Q: Which surface of the target does this nanobody cover? The target is TsaE, a tRNA threonylcarbamoyladenosine biosynthesis protein from Gammaproteobacteria.

Target sequence: MKIENELEMLQAGAVFAKGLRPGLLIFLIGDLGAGKTTFVRGVLRALGHVGAVKSPTYNIVEPYELDNQLFYHFDLYRVSDAEELEYMGIRDYLRTDTISFVEWPDKGEGILPVADVVINFTINGTKRVLEMVAK

Starting nanobody: EVQLVESGGGLVQPGGSLRLSCAASGRIFFIIVAGWFRQAPGKGRELVASISNLTGRTYYPDSVEGRFTISRDNAKRMVYLQMNSLRAEDTAVYYCAADILDPGGEPNLYWGQGTQVTVSS

A: It covers a helical patch around target Leu7, Leu10, Arg45 and Ala46, and the adjoining loop carrying Gly48 and Val50. Every structure here, and every gain, loss or tie in binding, is computed rather than measured. Numbering runs sequentially along each chain, without an antibody scheme. Each mutant is compared with its parent, the best design so far.

Q: Does Y59V make the nanobody bind the target better?

A: Yes, predicted binding goes up sharply. Binder Tyr59, in CDR2, rests against target Asp67, whereas the smaller valine only grazes target Leu47 and Gly48. Elsewhere, binder Asp99 gains a salt bridge to target Arg41, and binder Ser50 loses its packing against Gly48 but keeps its hydrogen bond. Removing the bulky ring may let the nanobody settle differently. This mutant becomes the parent.

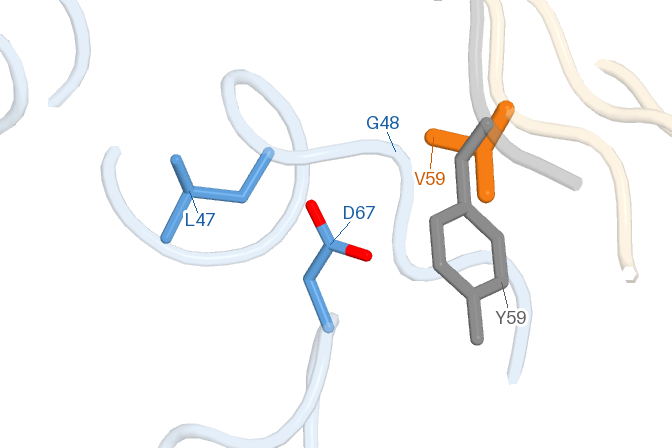
Y59V, with the old side chain in gray, the new one in orange, and target Leu47, Gly48 and Asp67 in blue. Each close-up shows one of several predicted models, with close polar atoms joined by dashes; only those that persist from model to model count as bonds in the text.

Q: How do T55V, G56D and L109D together change binding?

A: They are predicted to erode it, so the parent stays. Valine at binder position 55 still touches target Ala46 but lacks the hydroxyl that bonds to its backbone, and binder Ser52 stops packing there. In CDR3, Asp109 trades leucine's contacts with target Val50 and Gly51 for a salt bridge to Arg45. Position 56 has no steady contact either way. The new charge pair apparently fails to repay the losses.

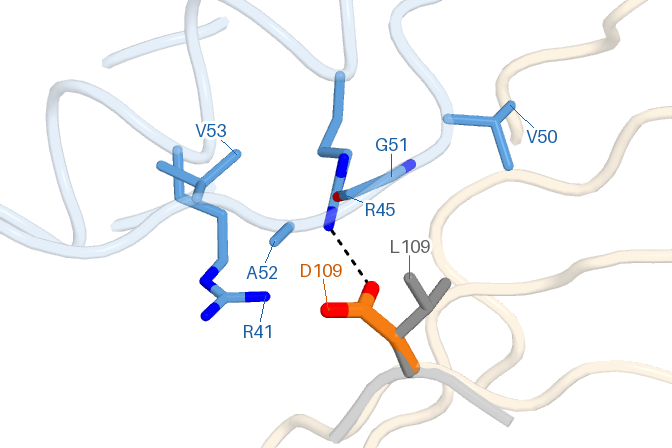
L109D, with target Arg41, Arg45, Val50 and Gly51.

Q: What is the verdict on G35Q with A97Y: tighter, looser or the same?

A: Much looser, by prediction. Binder Gly35 and Ala97 are tiny residues that each brush target Val50. The mutant cannot be placed reliably on the target, so its contacts are unknown. Two much larger side chains may crowd the space that Val50 occupies.

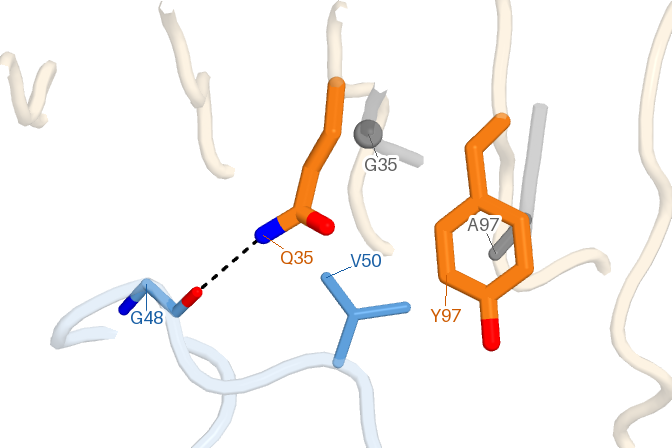
G35Q and A97Y, with target Gly48 and Val50.

Q: Is the mutant with V33T and T55S a stronger binder than the parent, or a weaker one?

A: A far weaker one, as modelled. In the parent, Val33 of CDR1 lies against target Arg45, Gly48 and Val50, while binder Thr55 touches and hydrogen-bonds to target Ala46. No dependable complex emerges for the mutant. Threonine puts a hydroxyl into a packed site, and serine lacks a methyl that may help packing, so either could be costly.

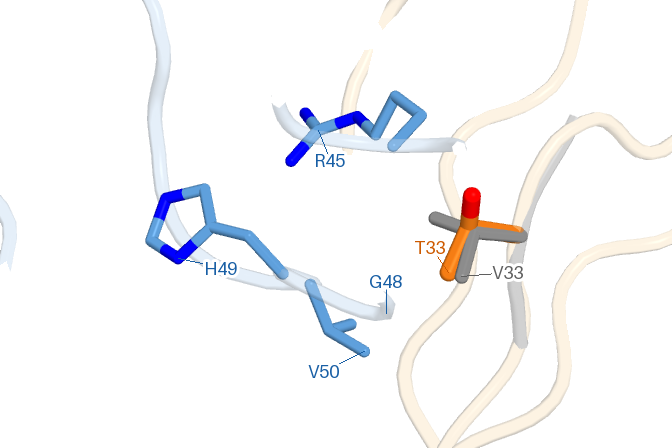
V33T laid onto the parent's pose, with target Arg45, Gly48 and Val50.

Q: Are F30M, A34Y and L109N predicted to strengthen or weaken binding?

A: To weaken it greatly. In the parent, binder Phe30 meets target Leu7, binder Ala34 skims target Val50, and binder Leu109 covers Val50 and Gly51. The mutant's placement is uncertain. Losing an aromatic ring and making position 109 polar could loosen both nonpolar patches, but the three mutations cannot be judged separately.

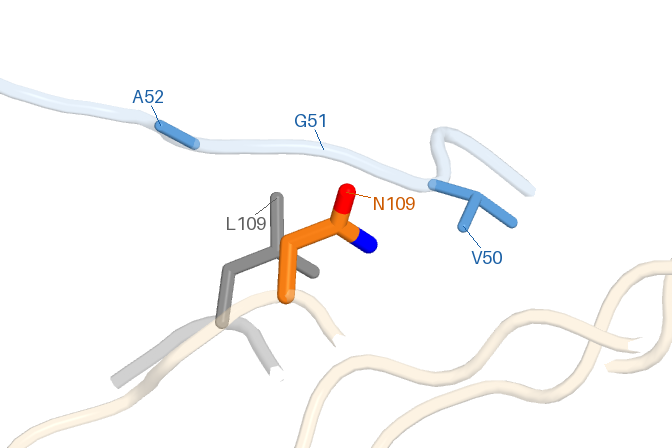
L109N, with target Val50, Gly51 and Ala52.

Q: Do F29H and P107R improve binding?

A: No, the mutant is predicted to bind far worse. The parent's Phe29 leans on target Leu7, and its Pro107 on target Arg41. With no trustworthy structure for the mutant, the reasons are inferences: histidine is a more polar partner for leucine, and arginine brings positive charge toward target Arg41 and Arg45.

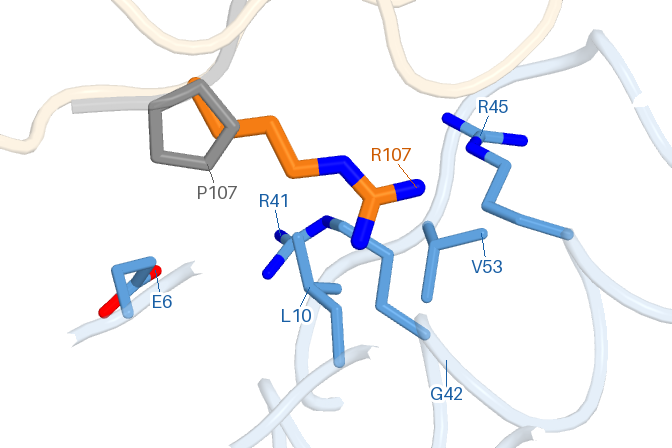
P107R laid onto the parent's pose, with target Glu6, Arg41 and Arg45.

Q: What do F29I, S50A and L109S do to binding?

A: They erode predicted binding severely, leaving no clear docking arrangement. Alanine cannot make the hydrogen bond from binder Ser50 to the backbone of target Gly48. Serine at 109 offers target Val50 little nonpolar surface, and isoleucine at 29 changes the shape presented to target Leu7. Any of these could contribute.

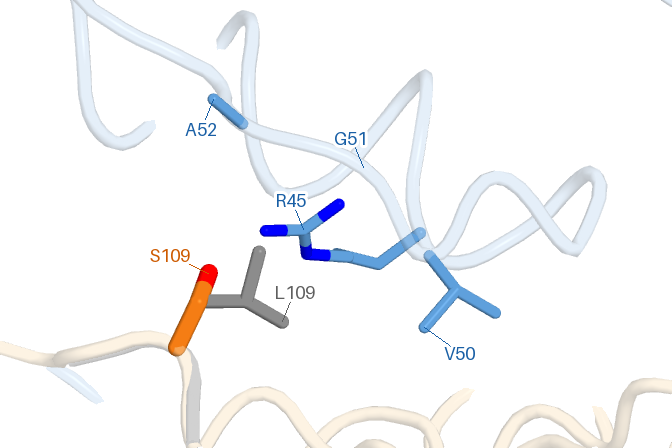
L109S laid onto the parent's pose, with target Arg45, Val50 and Gly51.

Q: Is binding tighter, looser or the same with L54Q alone?

A: Far looser, in the prediction. Binder Leu54, in CDR2, nestles among target Leu10, Ala14, Gly42 and Arg45, spanning two helices. The glutamine mutant finds no convincing fit. Its amide probably gives up water without finding good hydrogen-bond partners in this largely nonpolar site.

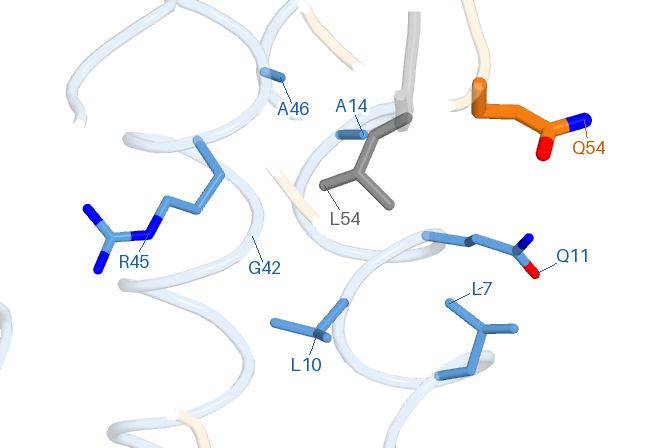
L54Q laid onto the parent's pose, with target Leu10, Ala14, Gly42 and Arg45.

Q: Does D99L give a stronger binder or a weaker one?

A: A much weaker one is predicted. Binder Asp99, in CDR3, forms salt bridges with target Arg41 and Arg45. Leucine is roughly similar in shape but uncharged, and the mutant has no well-defined position on the target. This suggests that the arginine pair needs a countercharge here.

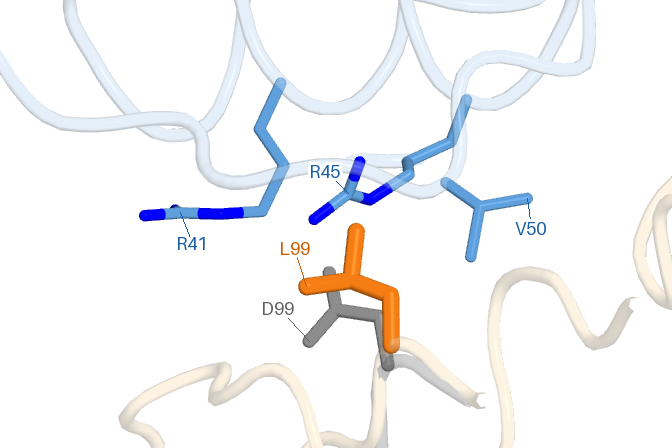
D99L laid onto the parent's pose, with target Arg41, Arg45 and Val50.

Q: Are V33I and P107A expected to strengthen or weaken binding?

A: They are expected to strengthen it. Binder Ile33 keeps valine's contacts with target Arg45, Gly48 and Val50, and its extra carbon may fill the site more fully. Binder Ala107 has only a faint contact with target Arg41, where proline packs. Target Ala46 also loses its hydrogen bond from binder Thr55 and its packing with Ser52. The contacts therefore do not explain the gain, and neither mutation earns sole credit. Both pass into the new parent.

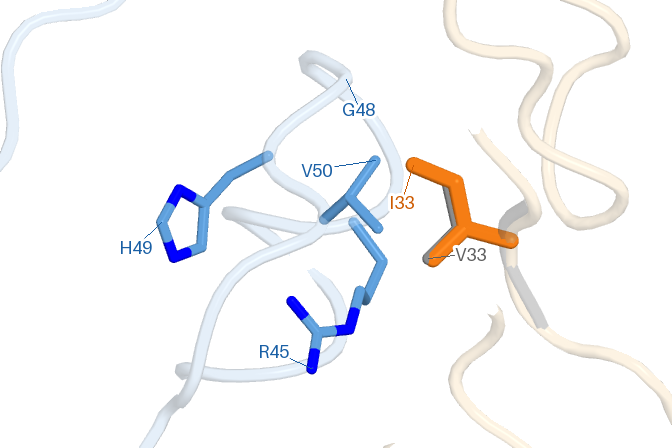
V33I, with target Arg45, Gly48 and Val50.

Q: Does the nanobody bind better with S50K and L109I?

A: No, computed binding is far worse, and the mutant's orientation is unresolved. Binder Ser50 bonds to the backbone of target Gly48, where a long lysine may not fit. Isoleucine at 109 stays nonpolar but branches closer to the backbone, which could alter packing against target Val50 and Gly51.

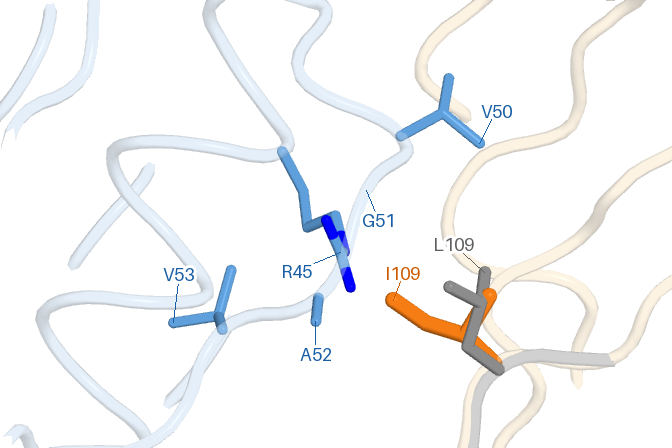
L109I laid onto the parent's pose, with target Arg45, Val50 and Gly51.

Q: How does G35N with S50G affect binding?

A: It erodes predicted binding heavily, and no reliable bound structure results. Glycine at binder position 50 removes the hydroxyl that bonds to target Gly48, while asparagine at 35 adds bulk near target Val50. Both echo earlier losses at these positions, though always alongside other mutations.

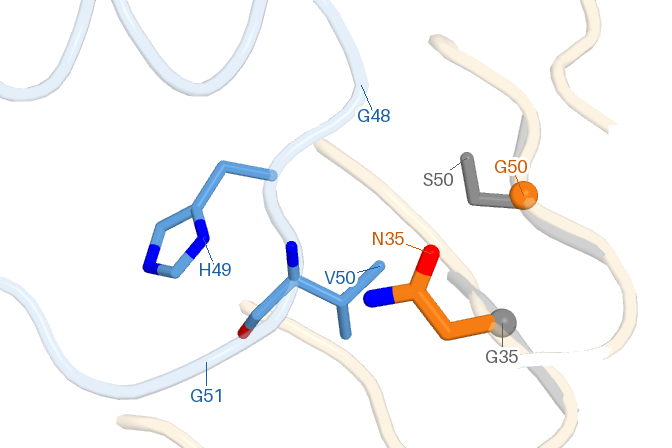
S50G and G35N laid onto the parent's pose, with target Gly48, His49, Val50 and Gly51.

Q: And N108S: tighter, looser or the same?

A: About the same, as predicted. Neither asparagine nor serine at this CDR3 position holds a lasting contact with the target, which may be why the swap matters little. The parent is unchanged.

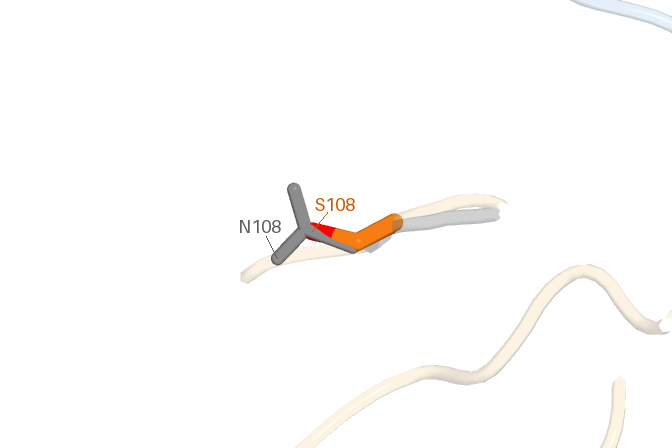
N108S, with no target residue close enough to be drawn.

Q: Do A34W, G56D and N108S make a stronger binder than the parent, or a weaker one?

A: A stronger one, by prediction, and all three carry forward. Binder Trp34 only brushes target Val50, as alanine does, Asp56 has no steady contact, and Ser108 just reaches target Arg41. Meanwhile, binder Thr55 regains its hydrogen bond to target Ala46, and binder Ala107 settles against Arg41. The benefit may be indirect, through the positioning of the loops. N108S is neutral alone, but that does not reveal which mutation helps here.

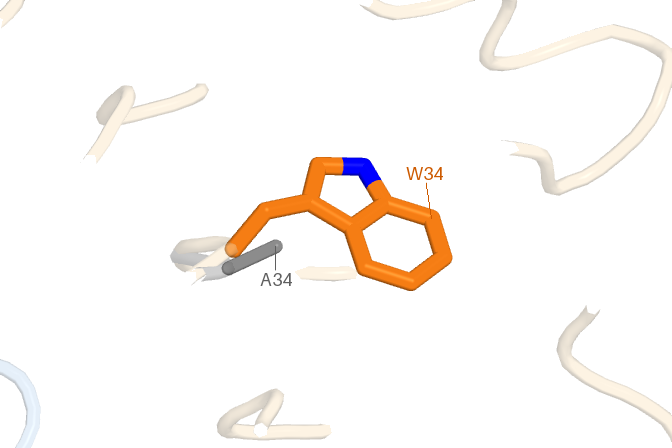
A34W, with no target residue close enough to be drawn.

Q: Is A107E predicted to strengthen or weaken binding?

A: To weaken it, so the parent stays. Binder Glu107 replaces alanine's packing with salt bridges to target Arg41 and Arg45, but sits near the like charge of target Glu6. Binder Asp99 loses its bridge to Arg41, although it gains a hydrogen bond to the backbone of target Gly51. Binder Leu54 and Leu109 also lose packing against target Gly42 and Val50, respectively. The added acid seems to compete with Asp99 and disturb the fit.

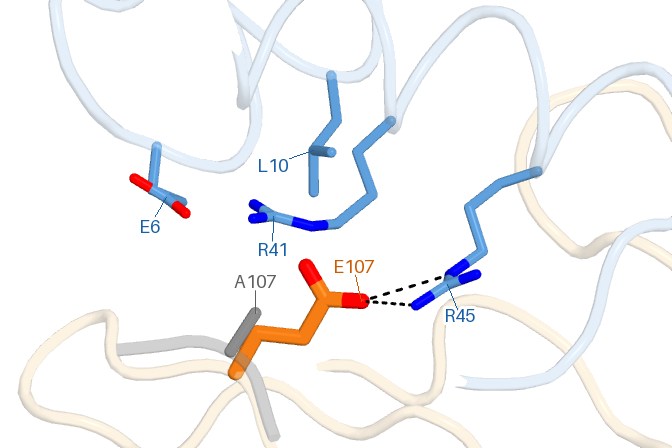
A107E, with target Glu6, Leu10, Arg41 and Arg45.

Q: Which design is best overall?

A: The one carrying V33I, A34W, G56D, Y59V, P107A and N108S. It is predicted to bind far better than the start, with a confidently modelled interface. In it, binder Arg57 also lies against target Leu47 and forms a salt bridge with target Asp67.

Final nanobody: EVQLVESGGGLVQPGGSLRLSCAASGRIFFIIIWGWFRQAPGKGRELVASISNLTDRTVYPDSVEGRFTISRDNAKRMVYLQMNSLRAEDTAVYYCAADILDPGGEASLYWGQGTQVTVSS

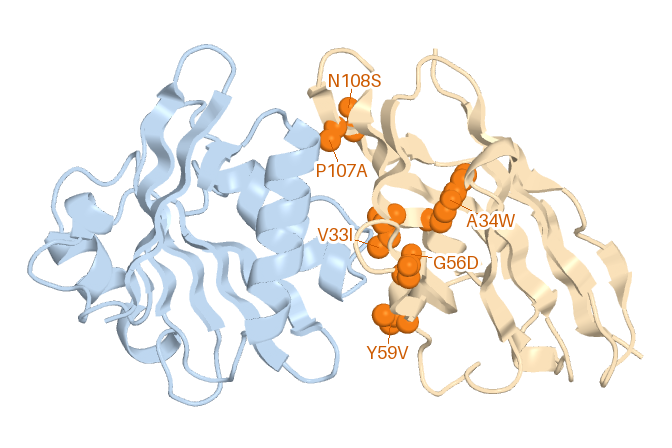
The whole final complex, with the target in pale blue, the binder in pale orange and the side chains that differ from the start as orange spheres.

Q: What does this target want from a binder?

A: The predictions favor nonpolar packing around a well-placed negative charge. The clearest evidence, from single mutations, supports binder Leu54 between the helices, Asp99 facing target Arg41 and Arg45, and valine over tyrosine at binder position 59.

Combined mutations give less certain support to hydrophobic residues at binder positions 29 and 30 against target Leu7, and at 33 and 109 around target Val50. They also favor the hydroxyls of binder Ser50 and Thr55 for bonding to the target backbone, and small residues at binder positions 35 and 97, although 34 can accommodate tryptophan. The predictions argue against making the nonpolar contacts polar, removing the charge at 99, or adding a charge at 107. New salt bridges are not enough when they come at the expense of existing packing and hydrogen bonds.